Scientist: The target is a response regulator from Frisingicoccus sp., possibly one domain of it, and the binder is a nanobody. Both chains are numbered sequentially.
Target sequence: MKILHLEDDVFKRKKIERILCSAGADHSVWVKNLEDGIICIEEAQNKSEPYDLIISDMYYPLKDGGRETEAGTMLLSILKDKGIDTPVIICSSARLRIPEAYECLWYSENSNWDRQLESLLRKIQEK
Starting nanobody: QVQLQESGGGLVQSGGSLRLSCAASRNIDIFFRMGWYRQAPGNQRELVASINVLGFPKYVDSVKGRFTISRDIAENTVYLQMNSLNPEDTAVYYCKGTVIERFREYDYWGKGTQVTVSS

The two are predicted to dock like this:
Amino acid sequence: MKILHLEDDVFKRKKIERILCSAGADHSVWVKNLEDGIICIEEAQNKSEPYDLIISDMYYPLKDGGRETEAGTMLLSILKDKGIDTPVIICSSARLRIPEAYECLWYSENSNWDRQLESLLRKIQEK
Amino acid sequence: QVQLQESGGGLVQSGGSLRLSCAASRNIDIFFRMGWYRQAPGNQRELVASINVLGFPKYVDSVKGRFTISRDIAENTVYLQMNSLNPEDTAVYYCKGTVIERFREYDYWGKGTQVTVSS
């Protein structure tokens, strides 16, 4: 399973990476900003090796060194504009409901986001 | 509050060119998407071209290869270069800007500028 992860927080990235590795997703790519994420997605499309899953925070920079913004919402809109149907999981410390996402996970000690992520990975792999 | 002001419309002969400008009262880098829409008499307002916050343009098929959308962040302006105009392009052209704030989209419209293409 080929996974792209858009996340600018190193600790959150490491926690998610551990779950991805334990689920056998050893082809994950991590980027810290929206522009680099879109570049990766387009390169994968051009090579006919599209990502199977995108995991994205809600708030991160558009470009390297930029301020955090609602880049997760912008990612979903850009993918829709490009006709790219790759499922997107929004994993955010804010408790969100985003209809355009495949699923929203609340990244909190008060939720089962990690077990929910594991379950979603299995569903996507069983295709 | 955001105000958008179009300019550059007018009368042009078929085959001619016009450049529309849309000046914003605030820094245009706040817009997730800016675009041009047009409305001919008796028709619904339709998308012509848009450009997103990363600078990626989108065009409807009828204008591909003839129209070019661009933005100049330093001038707070979005442009529509219209080449090879034909009478079917006659319409009022509107600038639209979309801001995303707290997971909500807010649309801002200009007043419109008339483009008339004579045969």
Every statement about binding here comes from computed structures and predictions, and nothing has been measured. Round 1 is N52Y, in the binder's CDR2 loop. Asn52 only grazes the target's Ile78. Is the N52Y variant predicted to bind the target less well than the starting design?

Colleague: No, it is predicted to bind much better, so it becomes the current lead. Tyr52 lies against the target's Ile78 and hydrogen-bonds to Asp81. Nearby, the binder's Leu54 gains contact with the target's Leu62 and Lys63, and Lys58 now hydrogen-bonds to the backbone of Asp81. A likely reason is that tyrosine is large enough to cover Ile78 while its hydroxyl suits the charged Asp81.

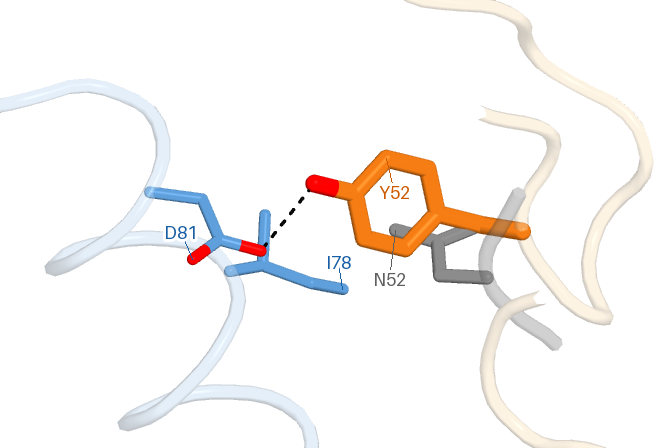
Close-up of N52Y, with the old side chain in gray, the new one in orange and the target's Ile78 and Asp81 in blue. Throughout, dashed lines are the polar contacts of just the one model drawn; a bond that most other predictions lack is treated as absent in the text.

Scientist: Round 2 is F32P, in CDR1. Phe32 rests on Met74, Ser77 and Ile78, all on one target helix. Does F32P strengthen the predicted binding?

Colleague: No, predicted binding gets much weaker, and the N52Y design stays the current lead. The modelling gives no trustworthy placement for this variant, so there are no new contacts to read. Proline is smaller, lacks the aromatic ring and stiffens the loop, any of which could plausibly contribute.

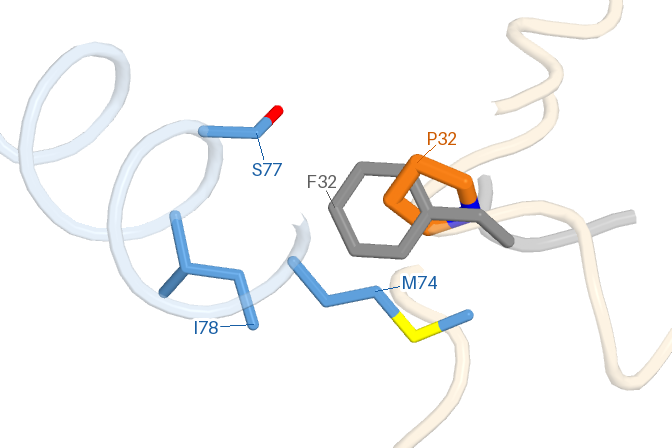
Close-up of F32P beside the target's Met74, Ser77 and Ile78.

Scientist: Round 3 makes two swaps in CDR3, E101P and F103Y. Glu101 hardly meets the target's Glu70. Phe103 sits among Met58, Tyr59, Glu70, Leu96 and Ile98, and its backbone hydrogen-bonds to Glu70. Would this pair be expected to help or hurt the interaction?

Colleague: Hurt, and badly, according to the prediction. The current lead is unchanged. Again the modelled complex is too uncertain to show where either new side chain goes. Proline's rigidity in the middle of the loop is a plausible culprit, but with two swaps made together, this round can't assign the blame.

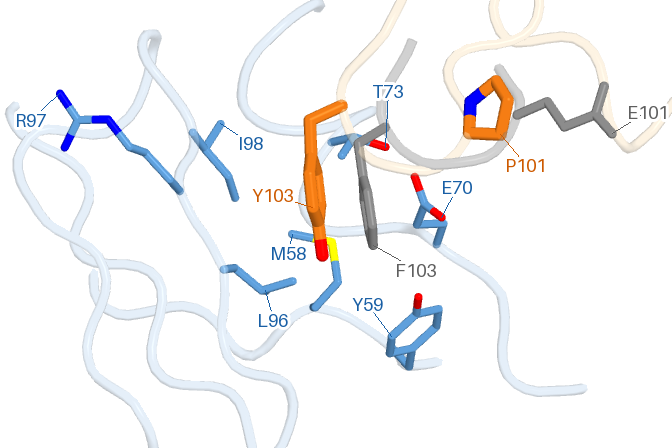
Close-up of E101P and F103Y, with target residues including Met58, Tyr59, Glu70 and Leu96.

Scientist: Round 4 brings F103Y back, this time with R102N. Arg102 touches the target through a backbone hydrogen bond to Glu70, and Phe103 has the same surroundings as before. How does the R102N and F103Y pair look for predicted binding?

Colleague: Promising: predicted binding improves, and the design with both swaps is the new current lead. Asn102 keeps the backbone bond to Glu70. Tyr103 keeps all of the phenylalanine's contacts and adds a hydrogen bond to the target's Tyr59. That extra bond, made possible by a polar group on an aromatic ring, may explain the gain, though R102N came along and its share is unknown.

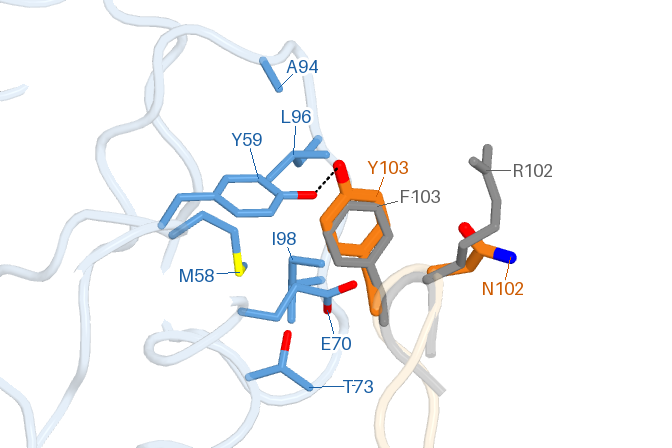
Close-up of R102N and F103Y, with target residues including Met58, Tyr59, Glu70 and Leu96.

Scientist: Round 5 is E105Q, also in CDR3. Glu105 hydrogen-bonds to the target's Ser77. Is the E105Q variant predicted to hold onto the target as well as before?

Colleague: No, it is predicted to hold on much less well, and the current lead stands. The contacts explain little of this: Gln105 still hydrogen-bonds to Ser77, and the one listed loss is elsewhere, where the binder's Phe56 no longer meets Ile78. Glutamine is close to glutamate in size but uncharged, so the missing negative charge may matter, although no contact shows how.

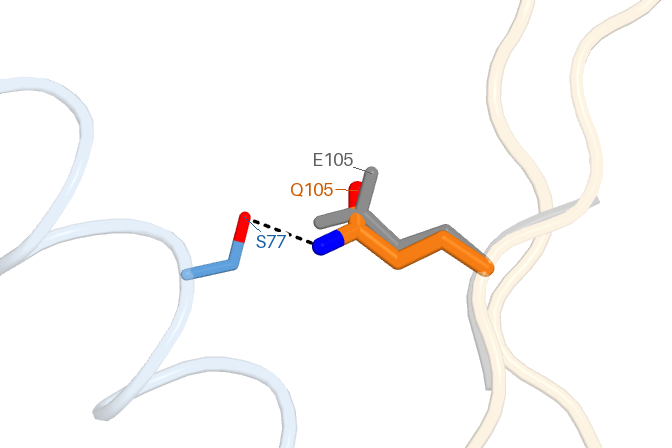
Close-up of E105Q beside the target's Ser77.

Scientist: Round 6 pairs F32Y in CDR1 with Y103A in CDR3. Phe32 still covers Met74, Ser77 and Ile78. Tyr103 touches Met58, Tyr59, Glu70, Leu96 and Ile98, with hydrogen bonds to Tyr59 and, through its backbone, to Glu70. Is this variant predicted to bind less well than the current lead?

Colleague: Yes, much less well, so nothing is carried forward. No dependable pose comes out of the modelling, which leaves the new contacts unknown. Alanine is far too small to fill tyrosine's place, and that is a reasonable suspicion, but the effect of F32Y can't be separated from it.

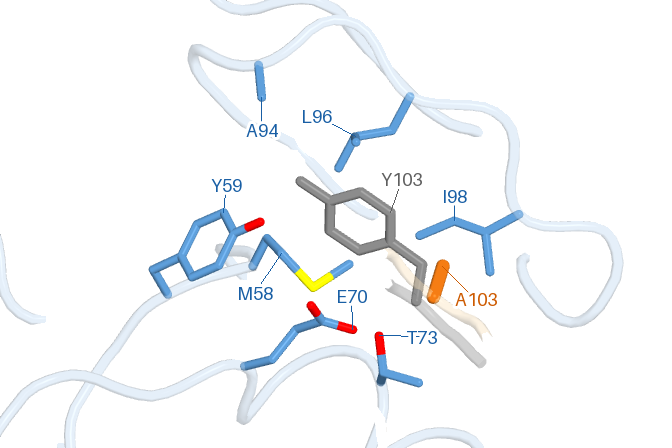
Close-up of Y103A, with target residues including Met58, Tyr59, Glu70 and Leu96.

Scientist: Round 7 is F32I alone, so Phe32's contacts with Met74, Ser77 and Ile78 are again at stake. Does F32I strengthen the predicted binding to the target?

Colleague: No, binding is predicted to get weaker, and the current lead stays. Ile32 still reaches Met74 and Ile78 but loses Ser77. Elsewhere in CDR2, Leu54 gains contact with Ile38 while Val53 loses Leu62. Isoleucine is greasy but smaller than phenylalanine and has no ring, so it probably covers this helix less fully.

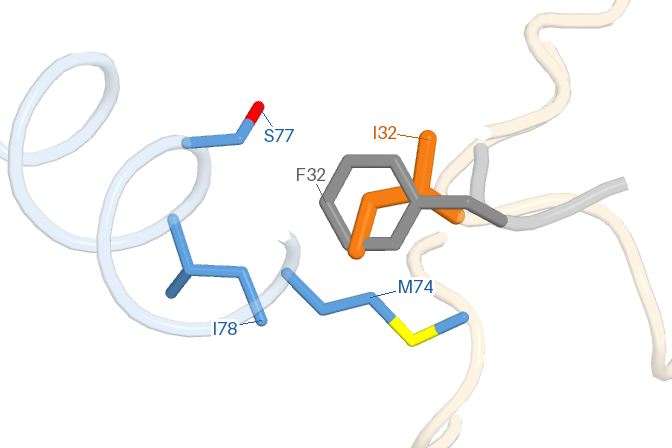
Close-up of F32I beside the target's Met74, Ser77 and Ile78.

Scientist: Round 8 is R33I, next door in CDR1. Arg33 hydrogen-bonds to the target's Ser77 and forms a salt bridge with Asp81. Would R33I be expected to help or hurt?

Colleague: Hurt, by a wide margin in the predictions. The current lead keeps Arg33. Ile33 makes only marginal contact with Asp81, and both polar interactions are gone. The likely reason is simple: an uncharged, greasy side chain can't pair with an acidic residue.

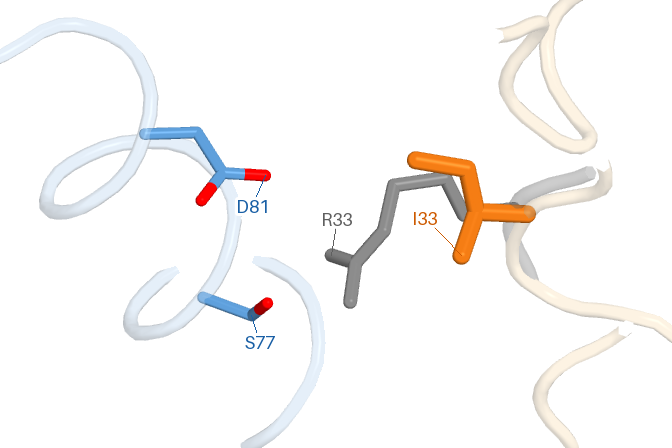
Close-up of R33I beside the target's Ser77 and Asp81.

Scientist: Round 9 makes two CDR2 swaps, V53I and K58R. Val53 sits against the target's Leu62, while Lys58 has only slight contact with Asp81 in the current lead. How does this pair look for predicted binding?

Colleague: Promising: predicted binding improves, and both swaps enter the current lead. Ile53 keeps the contact with Leu62. Arg58 now lies against Asp81 and hydrogen-bonds to its backbone, while Phe56 loses touch with Ile78. The new contacts at Arg58 suggest that its larger, positively charged side chain helps, but the two swaps aren't tested apart.

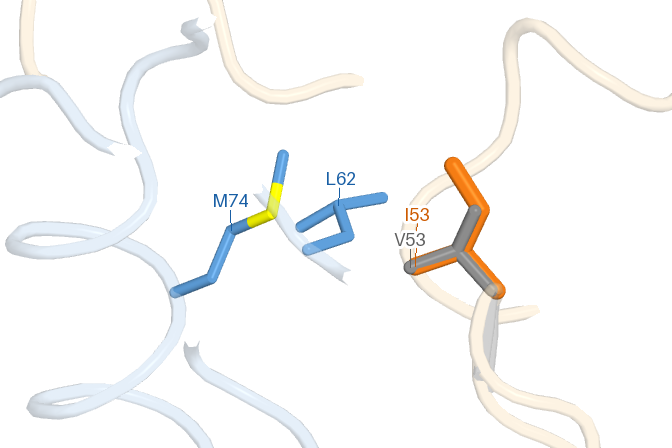
Close-up of V53I beside the target's Leu62 and Met74.

Scientist: Round 10 turns both arginines near Asp81 into lysines, R33K and R58K. Arg33 bonds to Ser77 and forms the salt bridge with Asp81; Arg58 lies against Asp81 and bonds to its backbone. Is the variant predicted to hold onto the target as well as before?

Colleague: No, it is predicted to hold on less well, and the current lead keeps both arginines. Lys33 retains the salt bridge but loses the hydrogen bond to Ser77. Lys58 retains the bond to Asp81's backbone but loses the broader contact. The positive charge is the same, so arginine's larger, more versatile polar group is probably what is missed, at one position or both.

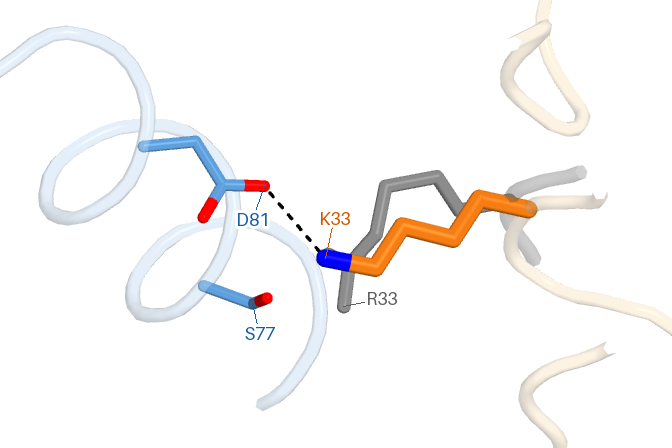
Close-up of R33K beside the target's Ser77 and Asp81.

Scientist: Round 11 returns to position 105 with E105Y. Glu105 hydrogen-bonds to the target's Ser77. Is the E105Y variant predicted to bind less well than the current lead?

Colleague: Yes, much less well, so Glu105 stays. Tyr105 actually makes more contacts, touching Thr73 and Ser77 and hydrogen-bonding to Thr73's backbone, and Phe56 regains Ile78. Those gains don't explain the result. As with E105Q, a negative charge has gone, which remains a tentative reason.

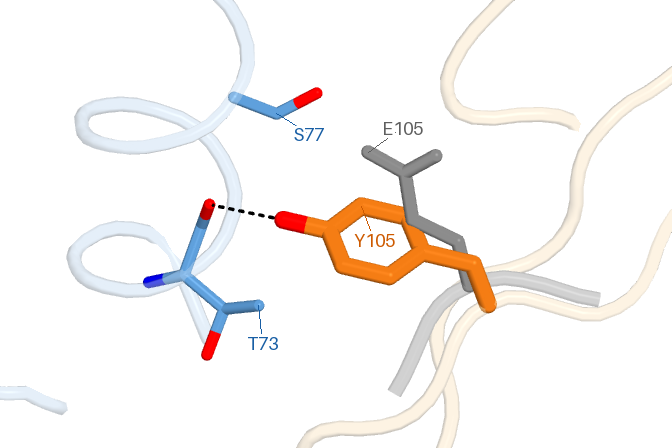
Close-up of E105Y beside the target's Thr73 and Ser77.

Scientist: Round 12 is I100V, in CDR3. Ile100 touches Glu70, Thr73 and Met74 on the target. Does I100V strengthen the predicted binding?

Colleague: No, predicted binding stays about the same, and the current lead is kept as it is. Val100 touches the same three residues. The two side chains are both greasy and differ only a little in size, which probably accounts for the small effect.

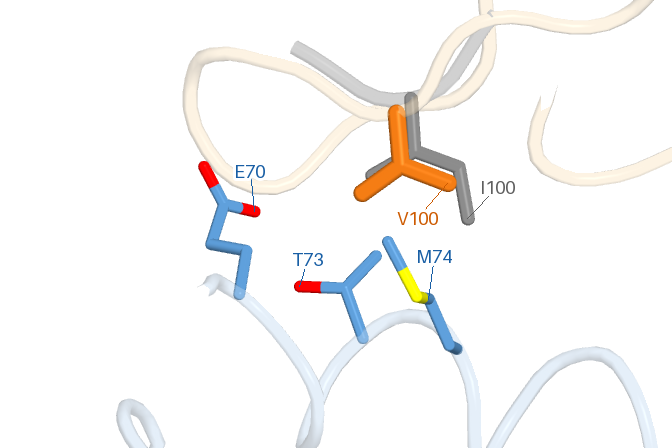
Close-up of I100V beside the target's Glu70, Thr73 and Met74.

Scientist: Round 13 combines Y103K and E105L. Tyr103 has its wide set of contacts around Met58, Tyr59, Glu70, Leu96 and Ile98, plus its two hydrogen bonds, and Glu105 bonds to Ser77. Would the pair be expected to help or hurt?

Colleague: Hurt, and severely, by the predictions, so the current lead is unchanged. Lys103 keeps both hydrogen bonds, to Tyr59 and through its backbone to Glu70, but of the surfaces Tyr103 covers it keeps only Leu96. Leu105 has little more than a passing contact with Ser77. Losing an aromatic ring and an acidic group could each plausibly cost binding; this round can't weigh them.

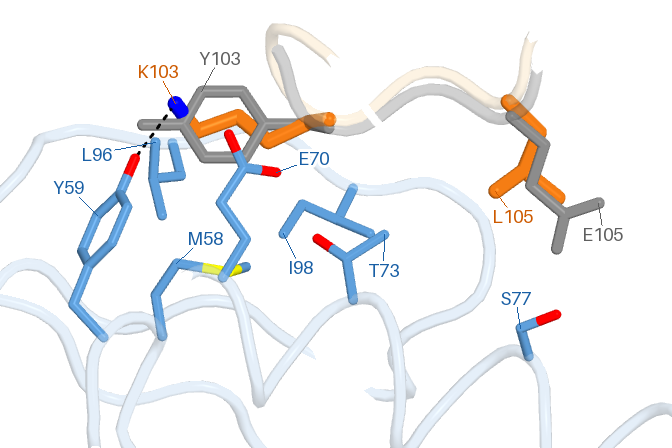
Close-up of Y103K and E105L, with target residues including Tyr59, Glu70, Ser77 and Leu96.

Scientist: Round 14 tries F32I again, now on a current lead that carries V53I and K58R. Phe32 still touches Met74, Ser77 and Ile78. How does F32I look for predicted binding here?

Colleague: Poor; predicted binding deteriorates sharply, more than in the earlier background, and Phe32 remains. Ile32 again misses Ser77. Arg33 gains contact with Asp81 and Tyr52 with Lys82, but Arg58 loses its contact against Asp81, Ile100 loses Glu70, and Asn102's backbone bond to Glu70 disappears. The smaller, ringless side chain is again the likely root.

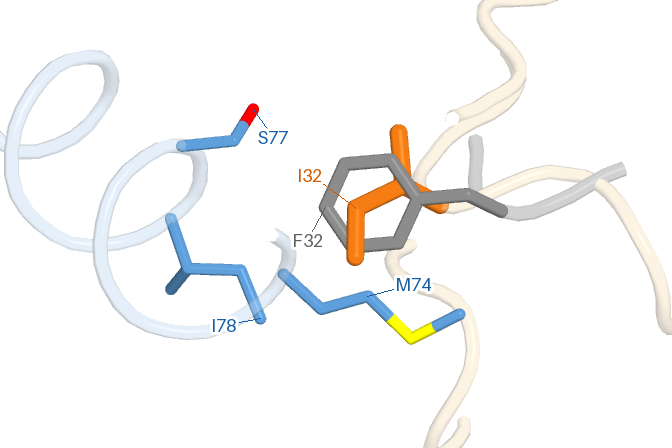
Close-up of F32I, in the later background, beside the target's Met74, Ser77 and Ile78.

Scientist: Round 15 is Y52I, in CDR2. Tyr52 lies against Ile78 and Asp81 and hydrogen-bonds to Asp81. Is the Y52I variant predicted to hold onto the target as well as before?

Colleague: No, it is predicted to hold on less well, and the current lead keeps Tyr52. Ile52 still covers Ile78 but loses every contact with Asp81. Isoleucine can't hydrogen-bond through its side chain, so it probably satisfies only the greasy half of this site.

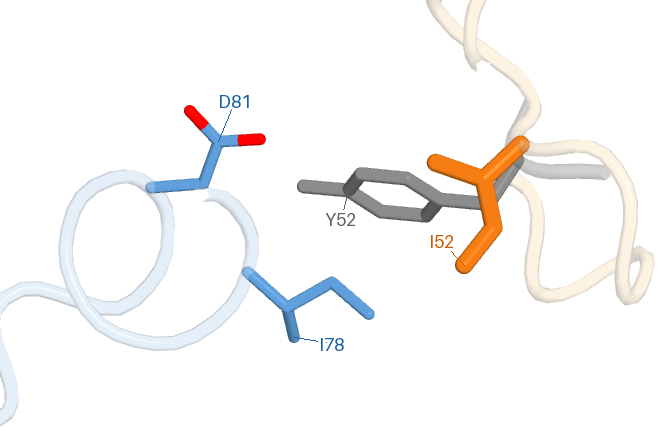
Close-up of Y52I beside the target's Ile78 and Asp81.

Scientist: Round 16 is Y103E. Tyr103 touches Met58, Tyr59, Glu70, Leu96 and Ile98, and has hydrogen bonds to Tyr59 and, from its backbone, to Glu70. Is Y103E predicted to bind less well than the current lead?

Colleague: Yes, less well, so Tyr103 stays. Glu103 keeps both hydrogen bonds but otherwise touches only Leu96, and its negative charge sits close to the target's Glu70. Repulsion between like charges, along with the lost aromatic surface, is the likely reason.

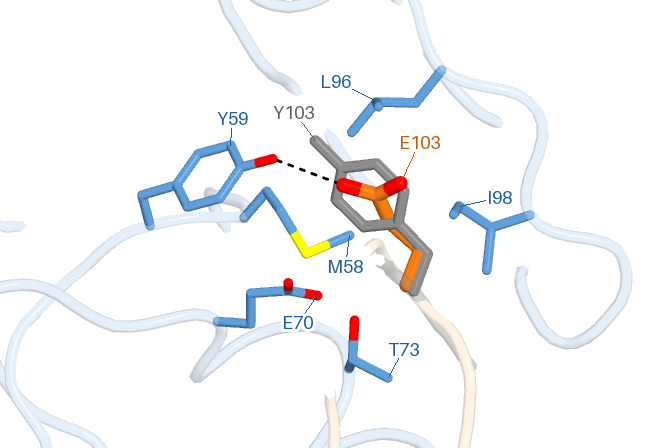
Close-up of Y103E, with target residues including Met58, Tyr59, Glu70 and Leu96.

Scientist: So which design comes out best overall?

Colleague: The one from round 9, carrying N52Y, R102N, F103Y, V53I and K58R. It is predicted to bind far better than the starting nanobody, with a confidently modelled interface.
Best design: QVQLQESGGGLVQSGGSLRLSCAASRNIDIFFRMGWYRQAPGNQRELVASIYILGFPRYVDSVKGRFTISRDIAENTVYLQMNSLNPEDTAVYYCKGTVIENYREYDYWGKGTQVTVSS

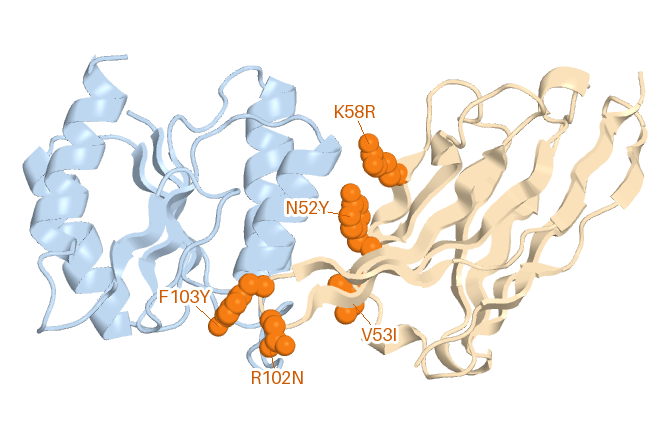
The whole final complex, with the target in pale blue, the binder in pale orange and the side chains that differ from the start as orange spheres.

Scientist: What does this target want from a binder, then?

Colleague: The predictions favor a large aromatic at position 32, against Met74, Ser77 and Ile78. Phenylalanine does better there than isoleucine in two backgrounds, and proline does badly; tyrosine was never tested alone. At position 52 they favor tyrosine, which covers Ile78 and bonds to Asp81, over both asparagine and isoleucine.

Scientist: And around Asp81 and in CDR3?

Colleague: Asp81 calls for positive charge. Arginine at 33 is clearly favored over isoleucine, and arginines at 33 and 58 together over two lysines. Position 103 wants an aromatic in the pocket formed by Met58, Tyr59, Glu70, Leu96 and Ile98. Tyrosine looks a little better suited than phenylalanine, though that gain came with R102N. Avoid a negative charge there, beside Glu70; lysine and alanine also appear in poor variants, but only with other swaps. Keep glutamate at 105: both single replacements are predicted to be much worse, for reasons the contacts don't settle.

Scientist: Where is there freedom?

Colleague: At position 100, isoleucine and valine look interchangeable, so a medium-sized greasy side chain seems enough. At 53, a greasy residue against Leu62 fits, but isoleucine's advantage over valine isn't isolated. Proline is best avoided at 32 and viewed with suspicion at 101, where it was tried only alongside F103Y.